The target was the HicB-like antitoxin of toxin-antitoxin system domain-containing protein, from bacteria.

Target sequence: MKLYHLTAVIWKEGKHYVSKCPELGVASFGSTPEKARAALEEAVALYVANARKLGLLKEIEPALLSEARFTASLDVAVA

Starting nanobody (VHH), numbered sequentially along the chain: EVQLVESGGGLVQPGGSLRLSCAASGFNFILHMMSWVRQAPGKGLEWVATISQAGSITDYVDSVKGRFTISRDNAKKSLYLQMNSLRAEDTAVYYCAKTDGFSPEYLLRYRGQGTLVTVSS

Backbone model:
């Protein structure tokens, strides 16, 4: 078993919480932030297992193993 | 290329049941949450239900809770909607959708041609 350290970003869309792993582009959802996070963990595990099965793991390993992660807020003025 | 093919629609009396199926191909089905949306005559699209990749999380529009059940079979790359206690208001074309969120953009982008459900006496 190998442990990957990845990011979950969670926001609300209507009554749902949508979760996304930006490193892999995987999204999931739940009725609470914690449920959305847990569903995302399951989805990412499926994604990585599927990539391994198809021989594509090396193509996604840079995203899986990246150590440099940053977040910032943006204030965008639009007309 | 993403292909979604819905089936199982038909004419049914109020109180009846139908089971819709959606066959998926052209994408990695297990990696995506999946939704059912519907469009009643003369109305816009309405989100009906969504299921997570592993099937562990589901949710429904309030008007169908307790009557409809979404499920998936990842080995068969198939999505299902069991519809019980059908009402005239459930009459619509039902679409299977591959989605990454709940905004209209995500719900409309990848959907099939639909299957018609008519609930009438």
């Amino acid at each position: 078993m190998k442990l990957y350290h990845l990011t979950a970003v969670i926001w609300k869309e209507g009554k749902h919480y949508v979760s996304k792993c930006p490193e892999l582009g995987v999204a999931s959802f739940g009725s609470t932030p914690e449920k959305a996070r847990a569903a995302l963990e399951e989805a990412v595990a499926l994604y990585v297992a599927n990539a391994r099965k198809l021989g594509l793991l090396k193509e996604i390993e840079p995203a899986l193993l990246s150590e440099a992660r940053f977040t910032a807020s943006l204030d965008v003025a639009v007309a | 290329e993403v292909q979604l093919v819905e089936s199982g629609g038909g004419l049914v009396q109020p109180g009846g049941s139908l089971r819709l199926s959606c066959a998926a191909s052209g994408f990695n089905f297990i990696l995506h949450m999946m939704s059912w949306v519907r469009q009643a005559p003369g109305k816009g699209l309405e989100w009906v239900a969504t299921i997570s990749q592993a099937g562990s999380i589901t949710d429904y529009v309030d008007s169908v809770k307790g009557r409809f059940t979404i499920s998936r079979d990842n080995a068969k790359k198939s999505l299902y909607l069991q519809m019980n206690s059908l009402r005239a208001e459930d009459t619509a074309v039902y679409y299977c959708a591959k989605t990454d969120g709940f905004s209209p953009e995500y719900l409309l982008r990848y959907r099939g041609q639909g299957t018609l459900v008519t609930v009438s006496s």

None of these binders was made or tested, and all structures and binding effects are computed predictions.

Round 1 made the replacement S52Y in the binder's CDR2. The predicted binding verdict: greatly worsened. S52 had rested against F29, on a strand of the target, whereas the tyrosine variant could not be placed on the target with confidence. A large ring probably did not fit the space that serine occupied. The starting design remained the running best.

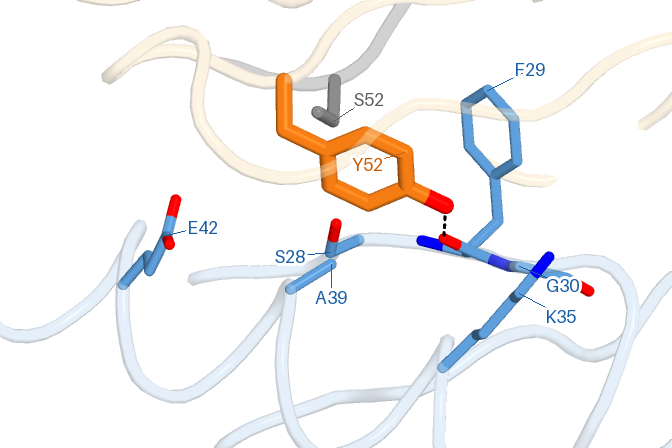
S52Y near target S28, F29 and E42, with the old side chain in gray, the new one in orange and target residues in blue. These views use one predicted model apiece and draw its polar contacts as dashes; some don't hold up in repeat predictions, and the text doesn't count them.

Round 2 tried I57L, also in CDR2, which seemed to leave predicted affinity about where it was. Leucine kept the contact that isoleucine had made with target F29 and also reached A39 on a target helix, while binder I30 lost its contact with target N50. The two hydrophobic isomers appeared to serve about equally well, and the replacement was not kept.

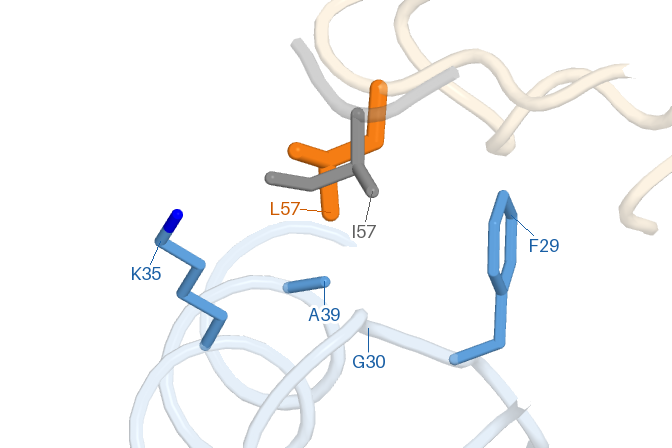
I57L beside target F29, G30, K35 and A39.

Round 3 assessed the CDR2 variant T50D against the target: a loss in predicted affinity. Like threonine, aspartate lay against target F29. It added a hydrogen bond to target H16, but binder D59 lost its own bond to that histidine. The new bond thus came as an exchange, perhaps at the further cost of holding a carboxylate beside a nonpolar ring and near another acid. T50 was retained.

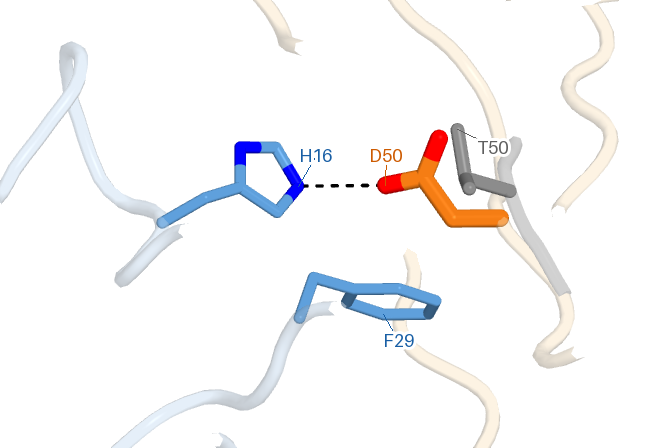
T50D with target H16 and F29.

Round 4 introduced D59G in CDR2, and the computed call was far worse. D59 had formed a salt bridge with target K15 and had both hydrogen-bonded to and leaned against target H16. With glycine, no reliable binding arrangement emerged. Removing a side chain that matched two adjacent target residues was the likely cause, although the added backbone flexibility may have contributed. The aspartate stayed.

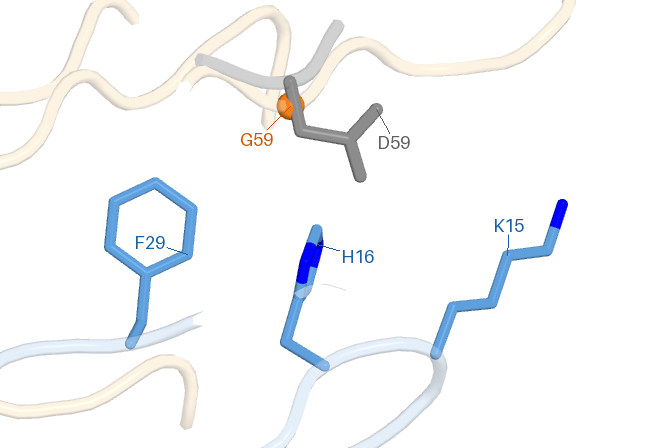
D59G with target K15, H16 and F29.

Round 5 combined N28D in CDR1 with D100T in CDR3. The verdict on modelled binding: steady. Binder N28 had only grazed target N50, and aspartate formed a hydrogen bond to it, while binder I30 lost its contact with the same residue. Binder D100 had brushed target V18 and A27, and threonine touched these and target K20 just as lightly. The replacements may each have mattered little, or they may have offset one another. Neither was carried forward.

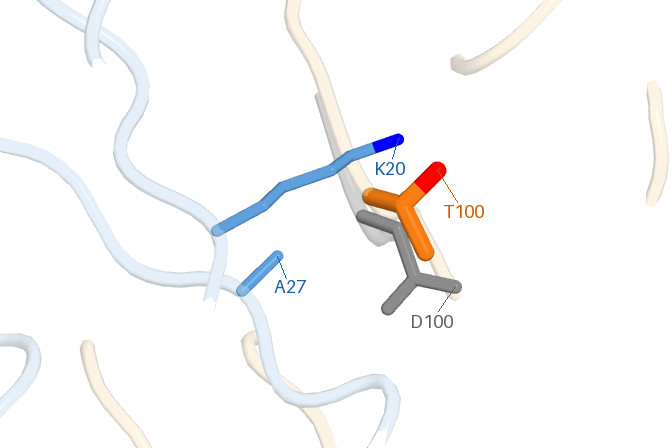
D100T near target K20 and A27.

Round 6 paired D100I and F102S in CDR3, and together they appeared to leave predicted affinity far lower. D100 had made only glancing contacts, but F102 had laid its ring against target H16, V18 and F29 while its backbone hydrogen-bonded to target E13. The variant had no dependable position on the target. Serine would be too small and polar to cover that patch, although this round alone could not separate the two replacements. Both were dropped.

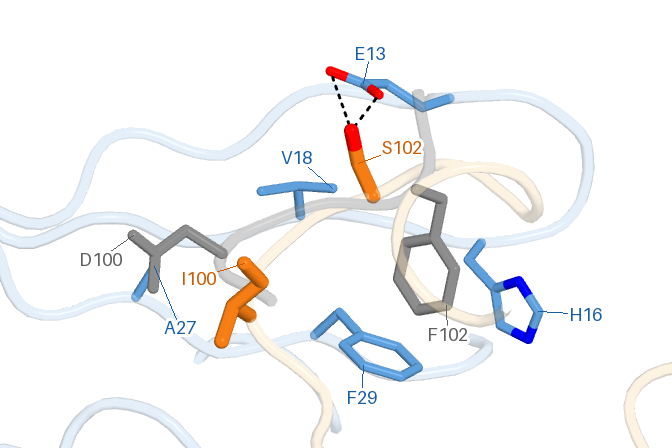
F102S and D100I with target E13, H16, V18, A27 and F29.

Round 7 set the CDR2 variant S52R against the target, with a loss in expected affinity. The serine's contact with target F29 gave way to a complex too uncertain to interpret. Arginine and tyrosine differ in charge and flexibility, but both are much larger than serine, which suggested that space was the constraint at this position. S52 was kept.

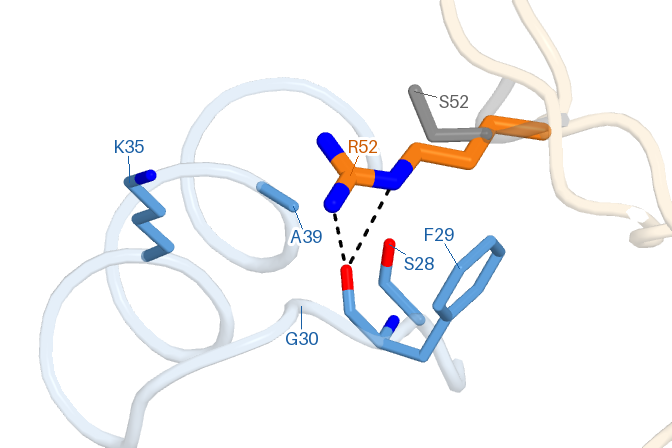
S52R near target S28, F29, K35 and A39.

Round 8 brought A54G and I57N into CDR2. The predicted call: no real difference. Binder A54 had sat against target E42, whereas glycine only skimmed target E42 and L46. Asparagine preserved the contact of position 57 with target F29 and added hydrogen bonds to the backbone of target F29 and K35. New hydrogen bonds need not bring a net gain, since polar groups give up bonds to water to form them, and any benefit here may also have been offset by the glycine. The running best did not change.

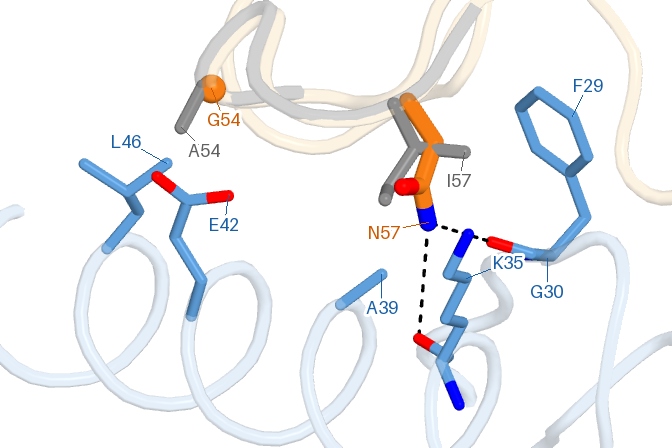
I57N and A54G with target F29, K35, E42 and L46.

Round 9 examined D100I alone in CDR3, and predicted binding held steady. The aspartate's faint contacts with target V18 and A27 disappeared, isoleucine found no lasting partner, and binder S103 lost its backbone hydrogen bond to target E13. Position 100 therefore seemed to contribute little, which pointed to F102S as the main cause of the loss in round 6. D100I was not adopted.

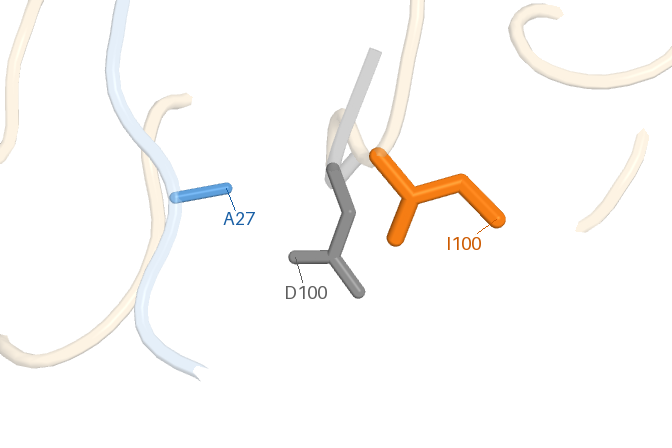
D100I near target A27.

Round 10 tried F102M in CDR3. It seemed to leave computed affinity essentially unchanged. Methionine reproduced the contacts of phenylalanine with target H16, V18 and F29, and the backbone hydrogen bond to target E13 survived. This patch apparently needed a nonpolar side chain of sufficient reach, with or without an aromatic ring. The running best kept F102.

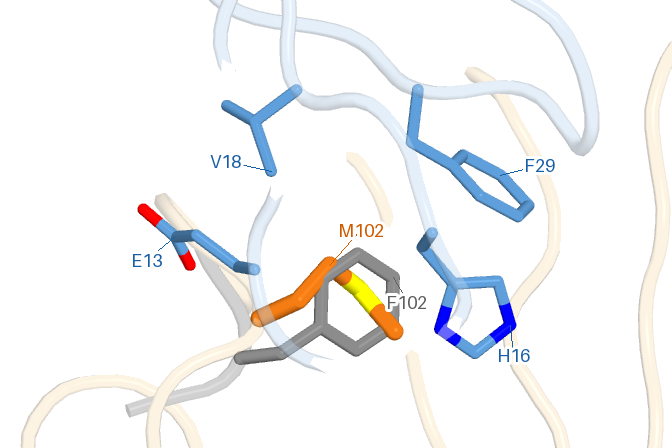
F102M with target E13, H16, V18 and F29.

Round 11 assessed a variant carrying S56R in CDR2 and F102L in CDR3: a loss in modelled affinity. Binder S56 had hydrogen-bonded to target E42, and binder F102 had covered target H16, V18 and F29. The variant's placement was too doubtful to show new contacts. Arginine may have been too long to use the nearby glutamate despite its opposite charge, or leucine may have covered the patch less well than phenylalanine or methionine. The effects could not be separated, and both replacements were discarded.

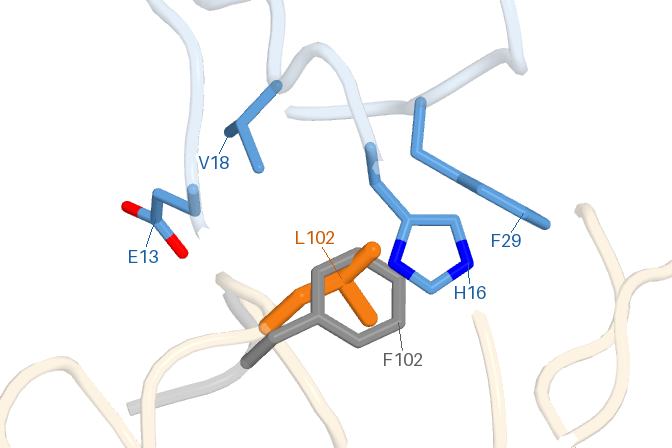
F102L beside target E13, H16, V18 and F29.

Round 12 made T50L in CDR2, for which the computed call was worse. Threonine had fitted against target F29, but the leucine variant settled into no trustworthy binding geometry. A more hydrophobic residue might have been expected to suit a neighbouring phenylalanine. Taken with T50D, the result suggested instead that this site preferred a compact, uncharged side chain. Threonine stayed.

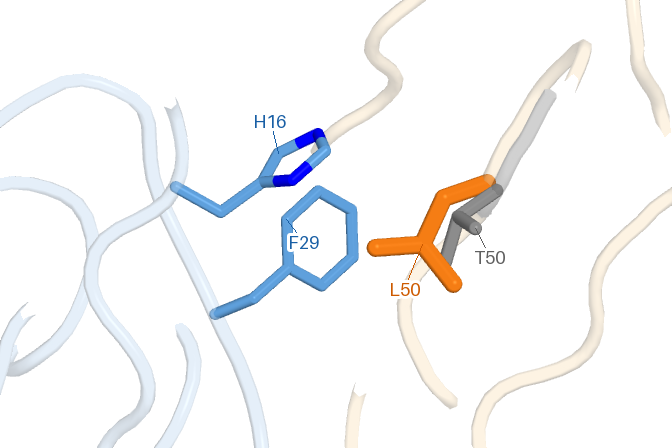
T50L beside target H16 and F29.

Round 13 changed two adjacent CDR3 residues, Y106R and L107F. The predicted binding verdict: improved. Neither original residue had held a persistent contact with the target. Arginine now formed a salt bridge with E13 on a target strand, while phenylalanine remained without a steady partner. The charge pair was the most evident explanation, since it engaged a glutamate that CDR3 had been holding through backbone hydrogen bonds. An indirect effect of F107 on the loop could not be excluded, however. Both replacements entered the new running best.

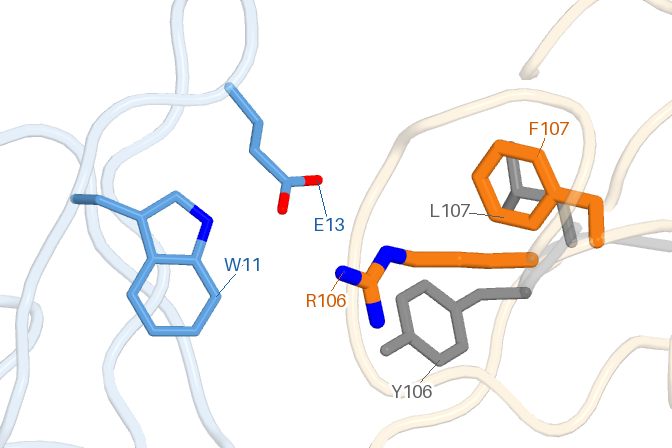
Y106R and L107F near target W11 and E13.

Round 14 added L31S in CDR1, which appeared to leave predicted affinity higher. Leucine had lain against Y47 on a target helix, and serine did the same, so the contacts did not explain the gain. A small polar residue may simply have been easier to accommodate there. The replacement was carried forward alongside Y106R and L107F.

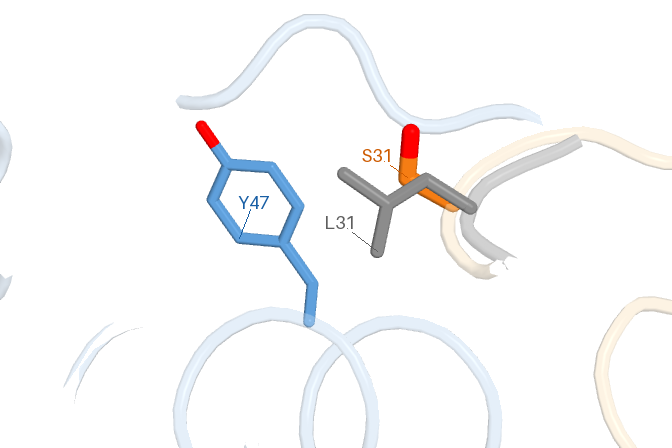
L31S beside target Y47.

Round 15 assessed the CDR2 variant I57V against the target: a gain in expected affinity. In the running best, I57 had touched both F29 and A39 of the target. Valine, shorter by one carbon but still branched close to the backbone, kept only the contact with F29. Trimming the side chain may have let the loop sit more comfortably, even though a contact was lost. V57 joined the running best.

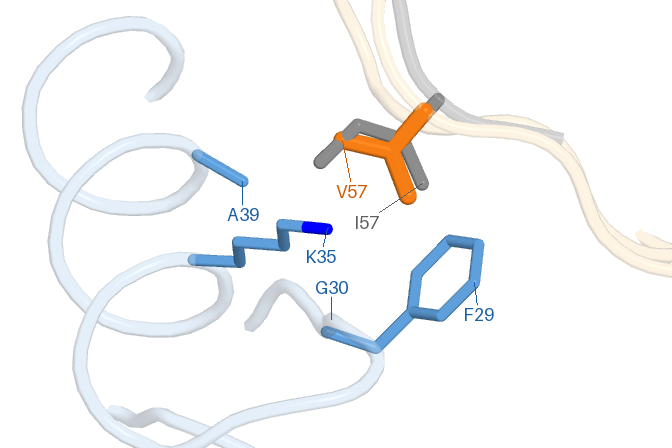
I57V with target F29, G30, K35 and A39.

Round 16 tried R106K in CDR3. The computed call: no appreciable difference. Arginine's salt bridge with target E13 dwindled to a slight touch with lysine. A positive charge near the glutamate may have been sufficient without a close pairing, or the bridge may have accounted for less of the gain in round 13 than the structure suggested. R106 was retained.

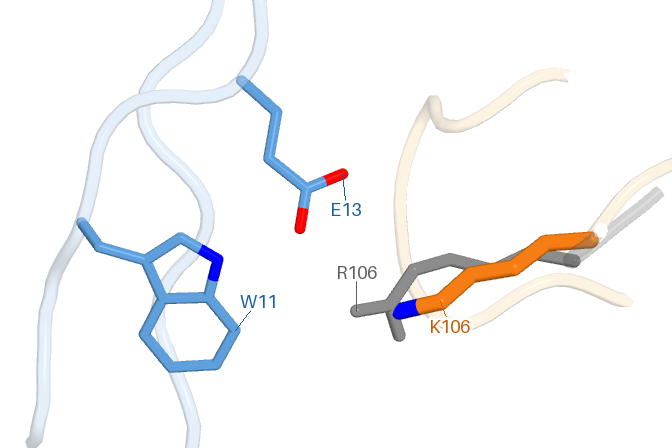
R106K near target W11 and E13.

Round 17 placed T50W and Q53F together in CDR2, and modelled binding worsened sharply. Binder T50 had contacted target F29. Binder Q53 had hydrogen-bonded to target S28 and the backbone of target A27, while resting against target A43. No credible complex was obtained for the variant. Phenylalanine cannot supply the hydrogen bonds of a glutamine side chain, and tryptophan probably crowded a site where leucine had already fared poorly. Either could have caused the loss, and neither was kept.

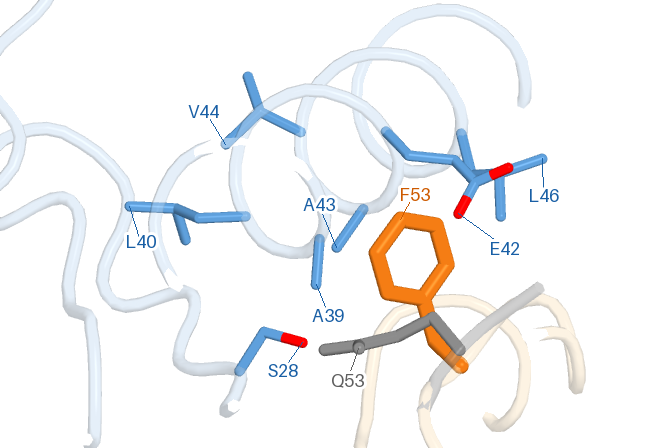
Q53F, with the variant laid onto the earlier design's pose, among target S28, A39, E42, A43 and L46.

Round 18 combined A54G and V57Y in CDR2, a pair that seemed to leave predicted affinity lower. Glycine gave up the alanine's contact with target E42 and only brushed target L46. Tyrosine kept the valine's contact with target F29 and extended to target A39. A penalty for bulk at position 57 would agree with the advantage of valine over isoleucine, but A54G was never tried alone and may have shared responsibility. The running best stood.

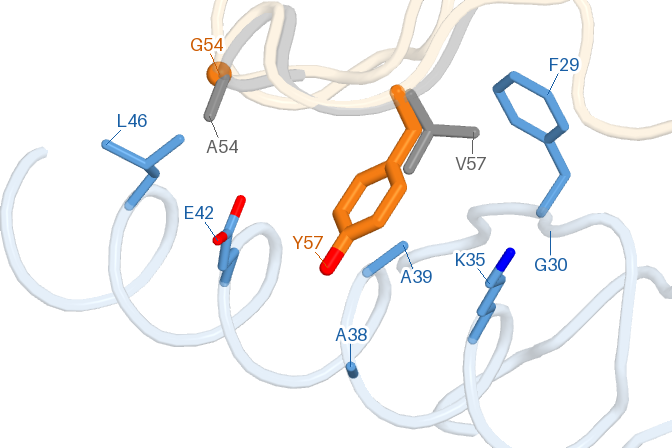
V57Y and A54G with target F29, A39, E42 and L46.

Round 19 set the CDR2 variant S52F against the target: a large loss in computed affinity. In the running best, S52 had made only light contact with target S28 and F29, yet with phenylalanine the binder's position became uncertain. As with tyrosine and arginine, lack of room was the likely reason. A residue that made little contact could apparently still matter by being small, and the serine remained.

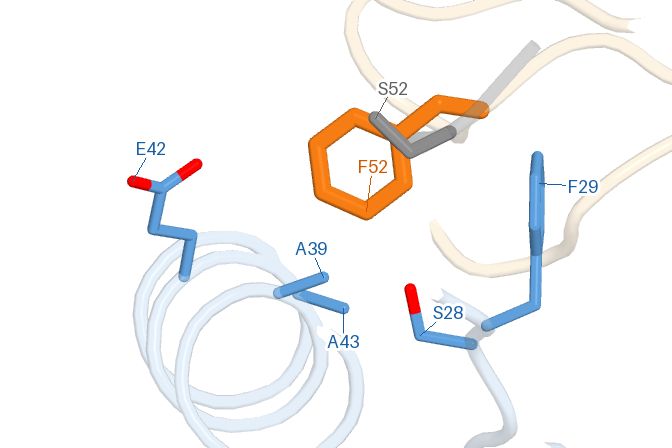
S52F near target S28, F29, A39, E42 and A43.

The overall best was the design from round 15, carrying L31S, I57V, Y106R and L107F. It was predicted to bind far better than the starting nanobody, and its interface was modelled with confidence.

Final sequence: EVQLVESGGGLVQPGGSLRLSCAASGFNFISHMMSWVRQAPGKGLEWVATISQAGSVTDYVDSVKGRFTISRDNAKKSLYLQMNSLRAEDTAVYYCAKTDGFSPERFLRYRGQGTLVTVSS

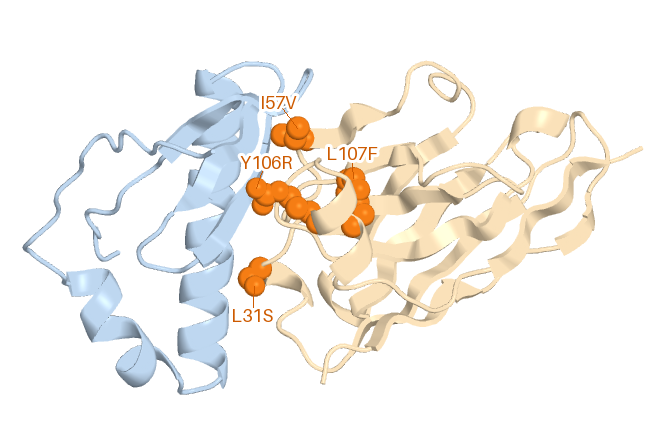
The whole final complex, with the target in pale blue, the binder in pale orange and the side chains that differ from the start as orange spheres.

The predictions favored a binder that surrounded target F29 with closely fitting side chains, supplied by M33, T50, V57 and F102. Binder position 50 did best with compact, uncharged threonine, and position 57 with valine. Position 102 suited a sizeable nonpolar residue, phenylalanine or methionine, that also covered target H16 and V18.

Polar contacts flanked this centre. Binder D59 engaged target K15 and H16, supported by framework W47 against both and by Y60 and D62 at the lysine. Binder Q53 hydrogen-bonded to target A27 and S28, binder S56 to target E42, and binder N28 to target N50, although none of these was varied alone. Binder I30 and A54 lay along the target helix, where serine was preferred to leucine at binder position 31, beside target Y47. A positive residue at binder position 106, near target E13, was favored in company with F107, while position 100 tolerated change.

The predictions weighed against large residues at binder position 52, added bulk or negative charge at 50, and removal of the aspartate at 59. Less directly, they also weighed against a small polar residue at 102 and an aromatic one at 57. Around target F29, they favored a good fit over additional contacts.